The target was a SnoaL-like domain-containing protein from Actinomycetes.

Target sequence: MEITEAEVVDAAAKMVEAFSNSRTDDYFACFAEDATFLFHPEDRRLESRSAYRALWETWIEGGWKVTDCKSTNRRIQLHGPIALLTHDVETHTEENGTRETSFERETIVFAKNPDGSVSCLHEHLSVDPSLAK

Starting nanobody, numbered sequentially along the chain: QVQLQESGGGLVQAGGSLRLSCKASGIDLKYYAMTWYRQAPGKERELVALITALGTTRTVDSVKGRFTISRDNVQNTVYLEMNNLKPEDTAVYYCNAKSGRGGTEYWGQGTQVTVSS

Computed backbone of the complex, before any changes:
């Protein structure tokens, strides 16, 4: 069963919307349980959705949150049930009254499951050196 | 106002030991990834050891077995226990705190460690 571009666009939009508003349950519903993550601030690959969620909840409890996320320059490659999406992300965060903006590049791997749902299998997040600082 | 204050540096003979402390105010360290960096004169700042918000620790190969990072959440302090010090460990040591997926980084002012032969 094949994933369509429309399904990828919809899945990405849901993920970005949930992330943009720090809606934890909606955001983590976007990932397969065995999803993996490479984030530039983390020294190790995160090996599951629950591993990432544990970190995320620690960040939220400590006063960090996402207040906006702008997704641009979206590119999609389709390979049967698997899709690769790349995009540029401008992320606005707040932490104990301090606001920060970061500029990053992200690869998201989506898969269409046997039941027809779409899940993220992998995220790779890197700093955008052209917009850093 | 967030501040990280390093202490415990100084002059020590090769083979000796030091314990660096990094006390935080304005944030609760248990929610942060804490990293020790060092910078020797004329060299790039390099990562030495880190402890994640979830408590997992890592040290770089050049100091593995000699340096240990730890955290005391009650004292809001991170430590770097340095044993079997070598002249090449001479540097200014900096404490760093980070939270989130690209959130704010906080840096201390650094503490000098000098290892004489």
């Amino acid at each position: 069963m094949e994933i369509t571009e429309a399904e990828v666009v919809d899945a990405a939009a849901k993920m970005v919307e949930a992330f943009s508003n720090s809606r934890t349950d909606d955001y983590f519903a976007c990932f397969a349980e065995d999803a993996t993550f490479l984030f530039h601030p983390e020294d190790r690959r995160l090996e599951s959705r629950s591993a990432y969620r544990a970190l995320w909840e620690t960040w939220i409890e400590g006063g960090w949150k996402v207040t906006d996320c702008k997704s641009t320059n979206r590119r999609i490659q389709l390979h049967g049930p698997i899709a690769l999406l790349t995009h540029d992300v401008e992320t606005h965060t707040e932490e104990n009254g301090t606001r920060e903006t970061s500029f990053e590049r992200e690869t998201i791997v989506f898969a269409k499951n046997p039941d027809g749902s779409v899940s993220c299998l992998h995220e790779h997040l890197s700093v955008d050196p052209s917009l850093a600082k | 106002q967030v501040q990280l204050q390093e202490s415990g540096g100084g002059l020590v003979q090769a083979g000796g030991s030091l314990r660096l402390s990094c006390k935080a105010s304005g944030i609760d360290l248990k929610y942060y990834a804490m990293t020790w960096y060092r910078q020797a004169p004329g060299k790039e700042r390099e990562l030495v050891a880190l402890i994640t918000a979830l408590g997992t620790t890592r040290t770089v190969d050049s100091v593995k077995g000699r340096f240990t990072i730890s955290r005391d959440n009650v004292q809001n302090t991170v430590y770097l226990e340095m044993n079997n010090l070598k002249p090449e460990d001479t540097a200014v040591y900096y404490c760093n705190a980070k939270s989130g997926r690209g959130g704010t980084e906080y840096w201390g002012q650094g503490t000098q460690v000098t290892v004489s032969s």

All structures and binding outcomes described here were computed, not measured.

The first trial changed the nanobody's Thr57 to Ile, in CDR2, and prediction placed the variant above the starting design. Neither side chain held a steady contact with the target, and the binder's Arg101 lost a hydrogen bond to target Tyr52, so the contacts did not explain the gain. The variant became the incumbent, the best design so far and the base for further edits.

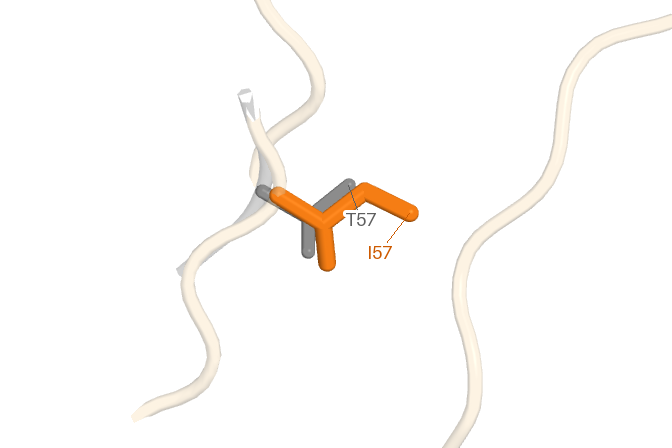
Thr57 to Ile, with no target residue near enough to draw; close-ups show old side chains in gray, new ones in orange and target residues in blue. In every panel, a dashed line is a polar contact in that particular model; the text goes by what most predictions agree on, which may be fewer bonds.

The second trial combined Tyr31 to Met and Tyr32 to His in CDR1 with Lys98 to Leu in CDR3. The variant was predicted to have much lower affinity, and it could not be placed reliably on the target. In the incumbent, Tyr31 lay against the target's helical Thr58, Glu61 and Gly62, Tyr32 hydrogen-bonded to target Glu95 and Asn96, and Lys98 rested on target Pro41. Losing two broad rings and their hydroxyls may have mattered, but no edit was tested alone.

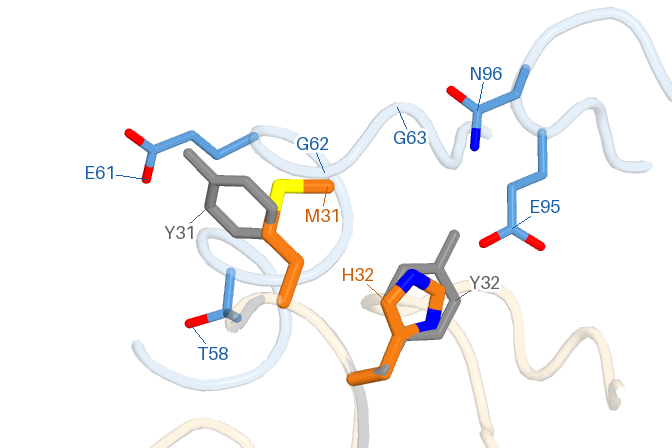
Tyr31 to Met and Tyr32 to His, laid onto the incumbent's pose near target Thr58, Glu61, Gly62, Glu95 and Asn96.

For Thr104 to Ser, in CDR3, the computed consequence was weakened binding. The threonine had packed against target Glu100, whereas serine only grazed target Thr93, Glu95 and Glu100. The binder's Lys98 also lost its packing on target Pro41. Serine keeps the hydroxyl but lacks the methyl group, which suggested that this small piece of bulk helped seat the loop.

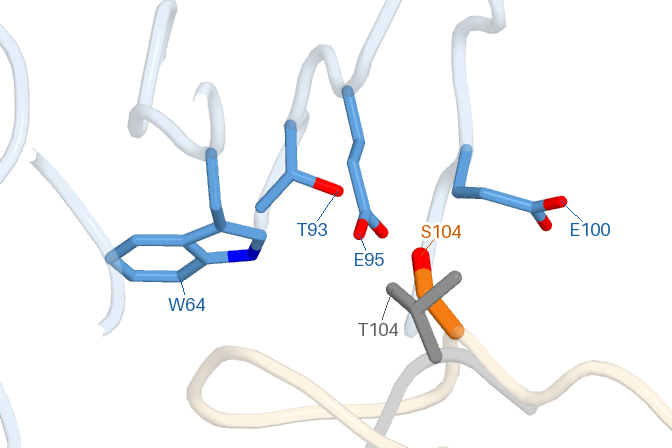
Thr104 to Ser, with target Trp64, Thr93, Glu95 and Glu100.

Gly26 to Gln in CDR1, Leu50 to Lys in CDR2 and Gly100 to Glu in CDR3 together fell far below the incumbent in the prediction, with no dependable pose. Gly26 had made no steady contact, Leu50 had packed on target Asp43, and Gly100 had brushed target Trp59 and Trp64. A charged side chain may have fitted poorly beside those rings, although the other edits could also have been responsible.

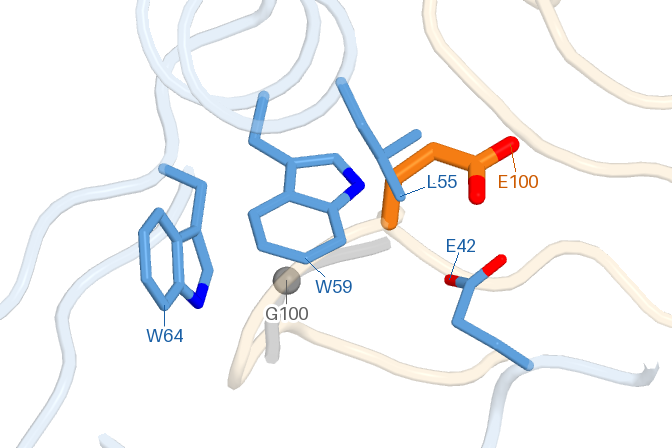
Gly100 to Glu, laid onto the incumbent's pose near target Glu42, Leu55, Trp59 and Trp64.

The next variant carried Ala33 to Lys in CDR1 with Lys98 to Glu and Gly102 to His in CDR3, and was modelled as affinity-enhancing. Where Ala33 had made no steady contact, the longer lysine donated a hydrogen bond to the backbone of target Pro41. Gly102 had only skimmed the target, but histidine packed on target Ser102 and hydrogen-bonded to target Glu104. Glu98 touched Pro41 more lightly than Lys98 had. Elsewhere, the binder's Leu54 gained packing on target Thr58, while its Leu50 lost packing on target Asp43. The new hydrogen bonds offered a plausible explanation, though no single edit could be credited. All three edits were carried forward.

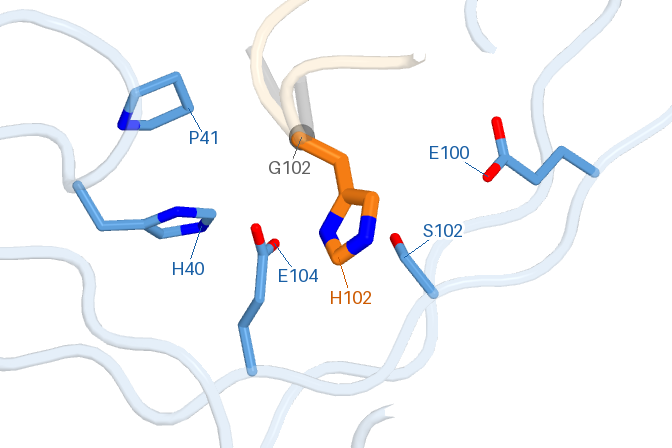
Gly102 to His, with target His40, Pro41, Ser102 and Glu104.

Arg58 to Lys in CDR2, combined with Gly100 to Phe and Arg101 to Tyr, was predicted to weaken binding greatly, and the pose became uncertain. Arg58 had formed a salt bridge with target Asp43, despite lying against the like-charged target Arg44. Arg101 had reached into a pocket lined by target Phe19, Phe39, Trp59, Trp64 and Leu125, hydrogen-bonding to Tyr27 and forming salt bridges with Glu106 and Glu123 there. Tyrosine could offer packing but no positive charge, and phenylalanine may have crowded the tryptophans beside the binder's position 100.

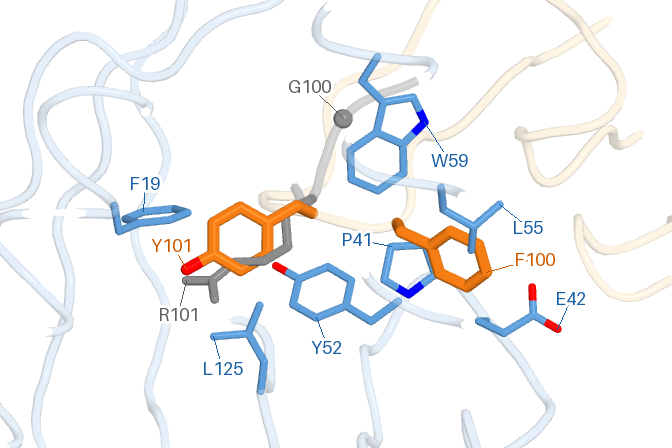
Arg101 to Tyr and Gly100 to Phe, with target Phe19, Tyr52, Leu55, Trp59 and Leu125.

A trial of Leu50 to Phe, Gly100 to Leu and, in CDR3, Tyr106 to Glu ranked far below the incumbent in predicted binding. No trustworthy pose emerged. Leu50 and Gly100 had touched the target only lightly, and both received bulkier side chains. Tyr106 had hydrogen-bonded to target Glu95, so a glutamate there would have replaced a donor with a potentially repulsive charge.

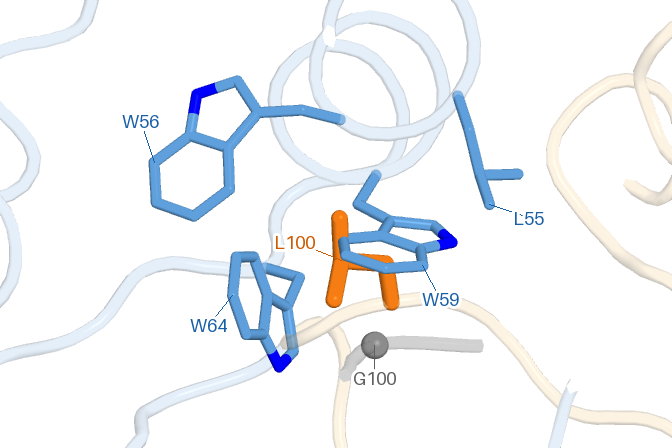
Gly100 to Leu, laid onto the incumbent's pose near target Leu55, Trp56, Trp59 and Trp64.

Arg101 to Glu, made alone, was computed to lower affinity sharply and left no credible pose. This isolated the importance of the arginine. Its long chain could lie among the pocket's aromatic rings while its positive tip paired with target Glu106 and Glu123. Glutamate is shorter and would bring a negative charge toward those same acids, so the pocket appeared to need both reach and positive charge.

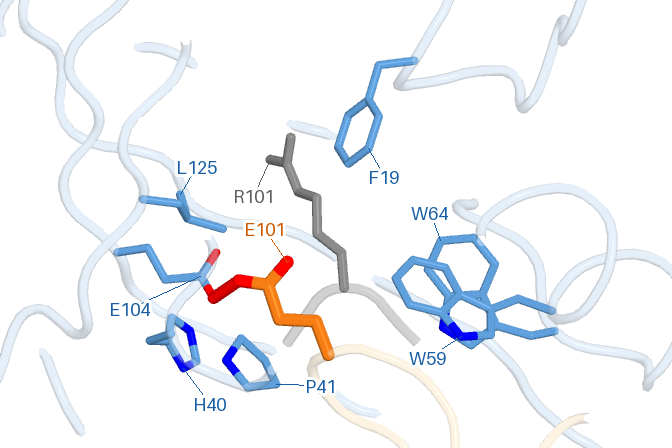
Arg101 to Glu, with target Phe19, Trp59, Trp64, Glu104 and Leu125.

Lys33 to Thr, Arg101 to Pro and His102 to Asn had the predicted consequence of much weaker binding, without a well-defined pose. The original residues had supplied the hydrogen bond to target Pro41, the pocket contacts and the hydrogen bond to target Glu104, respectively. Proline has neither arginine's reach nor its charge, and it constrains the backbone. That edit might have been enough, so the trial said little about the other two.

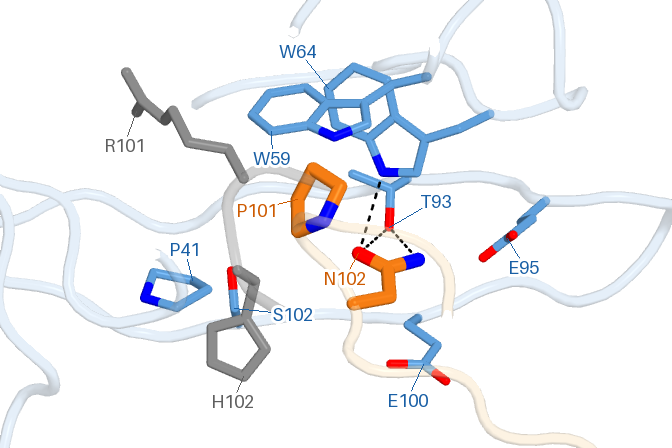
Arg101 to Pro and His102 to Asn, with target Pro41, Trp59, Trp64, Glu95 and Ser102.

With Gly100 to Ile and Tyr106 to His, the model put the design far beneath the incumbent and could not settle on a pose. Histidine may have been too short to keep the tyrosine's hydrogen bond to target Glu95. Isoleucine added branched bulk where glycine had just met target Trp59 and Trp64. Charged, aromatic and aliphatic replacements of Gly100 had all fared badly, hinting at a need for little bulk or a flexible backbone, but each had come with other edits.

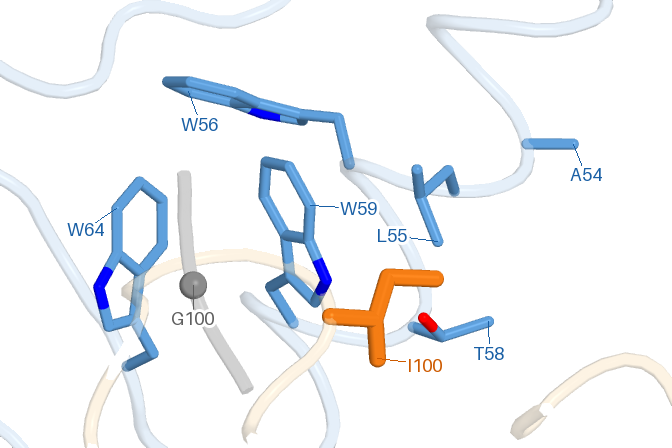
Gly100 to Ile, laid onto the incumbent's pose near target Leu55, Trp56, Trp59 and Trp64.

The variant with Tyr31 to Ser, Leu54 to Phe in CDR2 and Ser99 to Arg in CDR3 was predicted to be strongly affinity-lowering, and its placement was unreliable. Tyr31 and Leu54 had together covered the target helix from Ala54 to Gly62, while Ser99 had lightly touched target Trp59 and Glu95. Shrinking one helix contact and enlarging the other may have spoiled the fit, as might the much larger arginine.

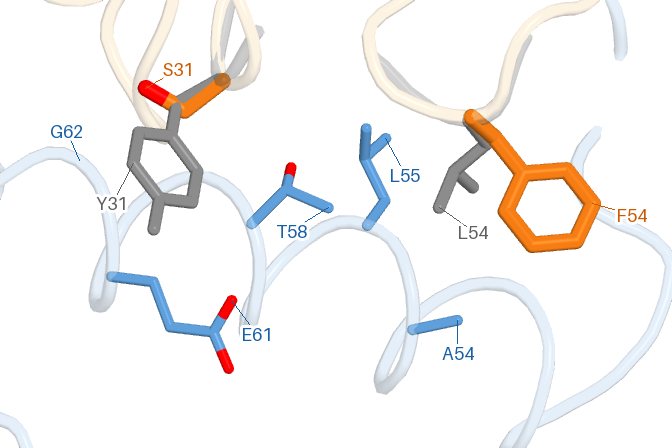
Leu54 to Phe and Tyr31 to Ser, laid onto the incumbent's pose near target Ala54, Leu55, Thr58, Glu61 and Gly62.

Lys33 to Leu, with Ala53 to Ser and Leu54 to Lys in CDR2, brought a large loss of predicted binding and no convincing pose. Leucine's side chain could not donate the hydrogen bond that Lys33 had made to target Pro41. Ala53 had packed on target Thr58, and Leu54 on target Ala54 and Thr58. More polar side chains probably suited this small greasy patch less well, though the effects could not be separated.

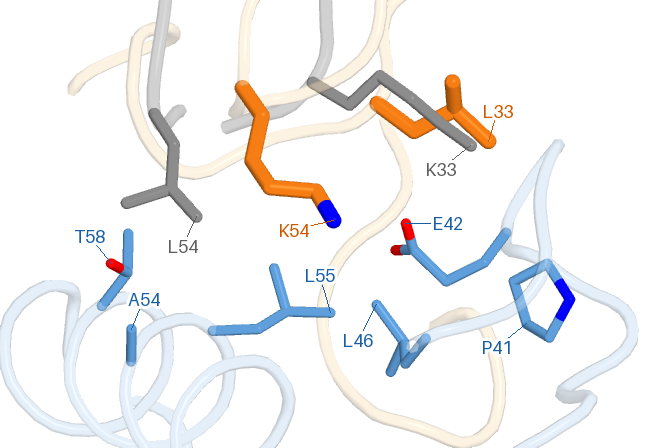
Leu54 to Lys and Lys33 to Leu, with target Pro41, Glu42, Ala54, Leu55 and Thr58.

Leu29 to Ser in CDR1 and Thr56 to Asp in CDR2 placed the design above the incumbent in the prediction. Neither position had a steady target contact before or after, so the contacts left the improvement unexplained. An effect on loop shape or overall charge was possible. Both edits passed into the new incumbent.

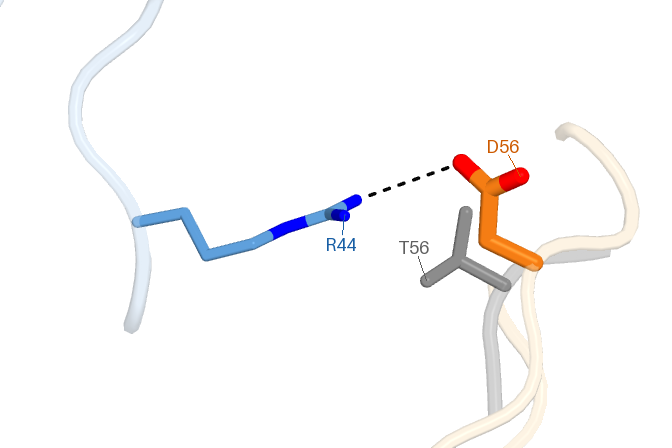
Thr56 to Asp, with target Arg44.

Tyr31 to Val with His102 to Arg was modelled as greatly reducing affinity. Tyr31 had packed on target Glu61 and Gly62, whereas valine packed on Thr58 and Glu61. His102 had lain against target Ser102 and Glu104 and hydrogen-bonded to the latter; arginine merely brushed target His40, Pro41, Ser102 and Phe103. The binder's Tyr32, Leu54 and Arg101 lost packing on target Glu95, Thr58 and Phe39, respectively, although Arg101 regained its hydrogen bond to target Tyr52. Positive charge near an acid seemed no substitute for the histidine's fit, but the valine may have shared the blame.

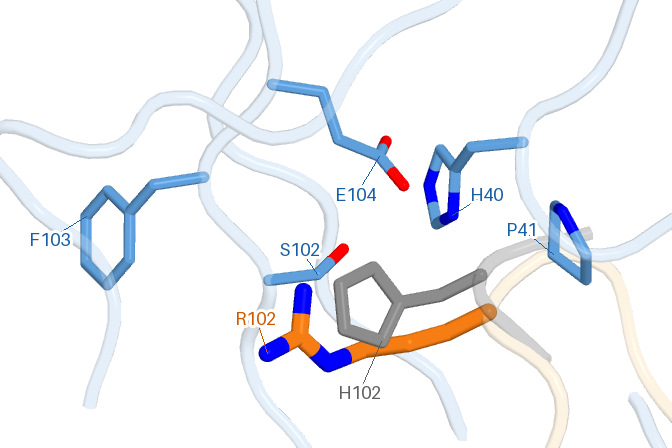
His102 to Arg, with target His40, Pro41, Ser102, Phe103 and Glu104.

The expected consequence of Ser99 to Met was weaker binding. Serine had scarcely touched target Trp59 and Glu95, while methionine packed on both and on Gly62 and Trp64. The binder's Leu50 also regained packing on target Asp43. However, its Ala53 lost packing on target Thr58, and its His102 on target Glu104. The added bulk may have nudged the binder out of a better fit, an example of extra local contact not paying off overall.

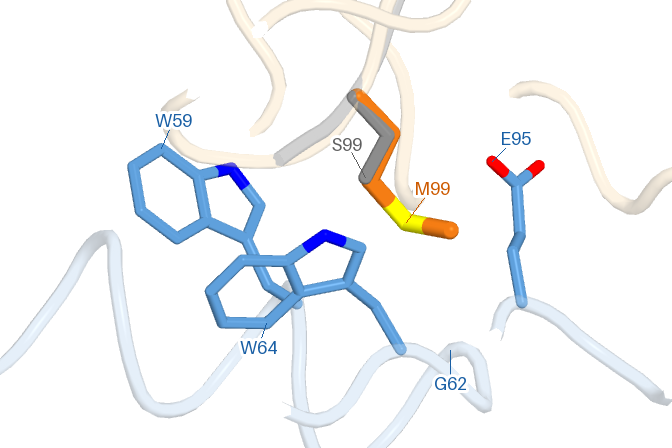
Ser99 to Met, with target Trp59, Gly62, Trp64 and Glu95.

Tyr31 to Trp, Leu54 to Met and, in CDR3, Gly103 to Ile gave predicted binding far below the incumbent's. Tryptophan kept the tyrosine's contacts and added target Thr58, while methionine kept target Ala54 but lost Thr58. Isoleucine packed on target Pro41, which glycine had only grazed. Meanwhile the binder's Thr104 lost both its hydrogen bond and its packing with target Glu100. Bulk at the neighbouring position 103 may have displaced it, but the cause was not isolated.

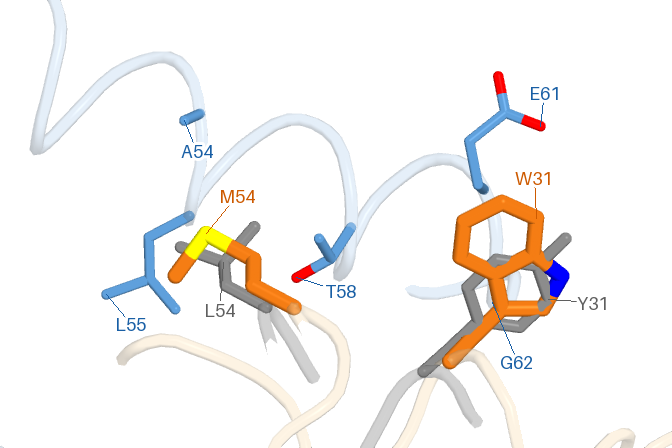
Tyr31 to Trp and Leu54 to Met, with target Ala54, Leu55, Thr58, Glu61 and Gly62.

Glu98 to Asp with Arg101 to Ile was predicted to lower affinity severely and yielded no reliable pose. Glu98 had made only faint contact with target Pro41, making the lost arginine the likelier cause. Isoleucine matched the pocket's hydrophobic lining but could neither hydrogen-bond to target Tyr27 nor pair with target Glu106 and Glu123.

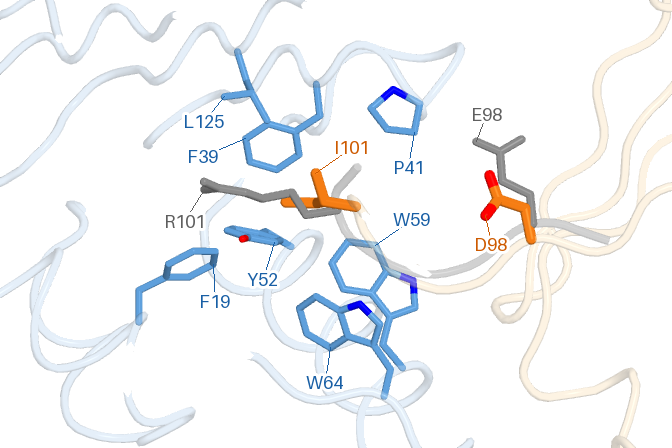
Arg101 to Ile and Glu98 to Asp, with target Phe19, Phe39, Pro41, Trp59, Trp64 and Leu125.

The best design overall carried Leu29 to Ser, Ala33 to Lys, Thr56 to Asp, Thr57 to Ile, Lys98 to Glu and Gly102 to His. It ranked far above the start in predicted binding, and its interface was modelled with confidence.

Final sequence: QVQLQESGGGLVQAGGSLRLSCKASGIDSKYYKMTWYRQAPGKERELVALITALGDIRTVDSVKGRFTISRDNVQNTVYLEMNNLKPEDTAVYYCNAESGRHGTEYWGQGTQVTVSS

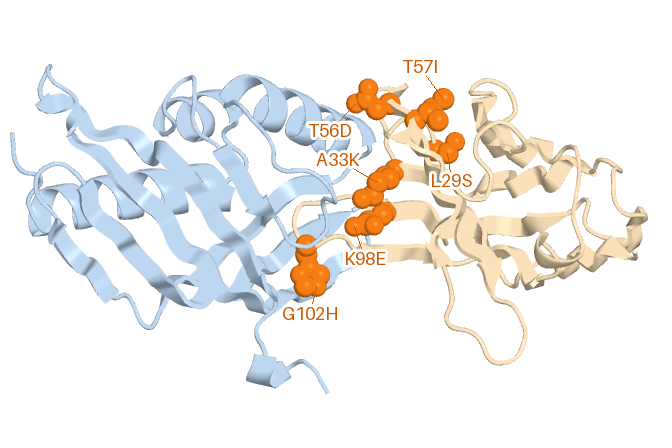
The final complex, with the target in pale blue, the binder in pale orange and side chains that differ from the start as orange spheres.

Above all, the predictions favored arginine at binder position 101, long enough to cross the target's aromatic pocket and positively charged to meet its Glu106 and Glu123. Around this anchor they favored hydrogen-bond donors facing a largely acidic surface: binder His102 at target Glu104, Thr104 at Glu100, Tyr32 and Tyr106 at Glu95, and Lys33 at the Pro41 backbone. The binder's Arg58 added a salt bridge to target Asp43, while its Tyr31, Ala53 and Leu54 supplied aromatic and small aliphatic surfaces against the target helix.

The predictions argued most directly against reversing the charge of binder Arg101, trimming Thr104 to serine or enlarging Ser99 to methionine. On the weaker evidence of combined edits, they also favored keeping glycine at binder positions 100 and 103, and avoiding replacements of Tyr31 or Leu54.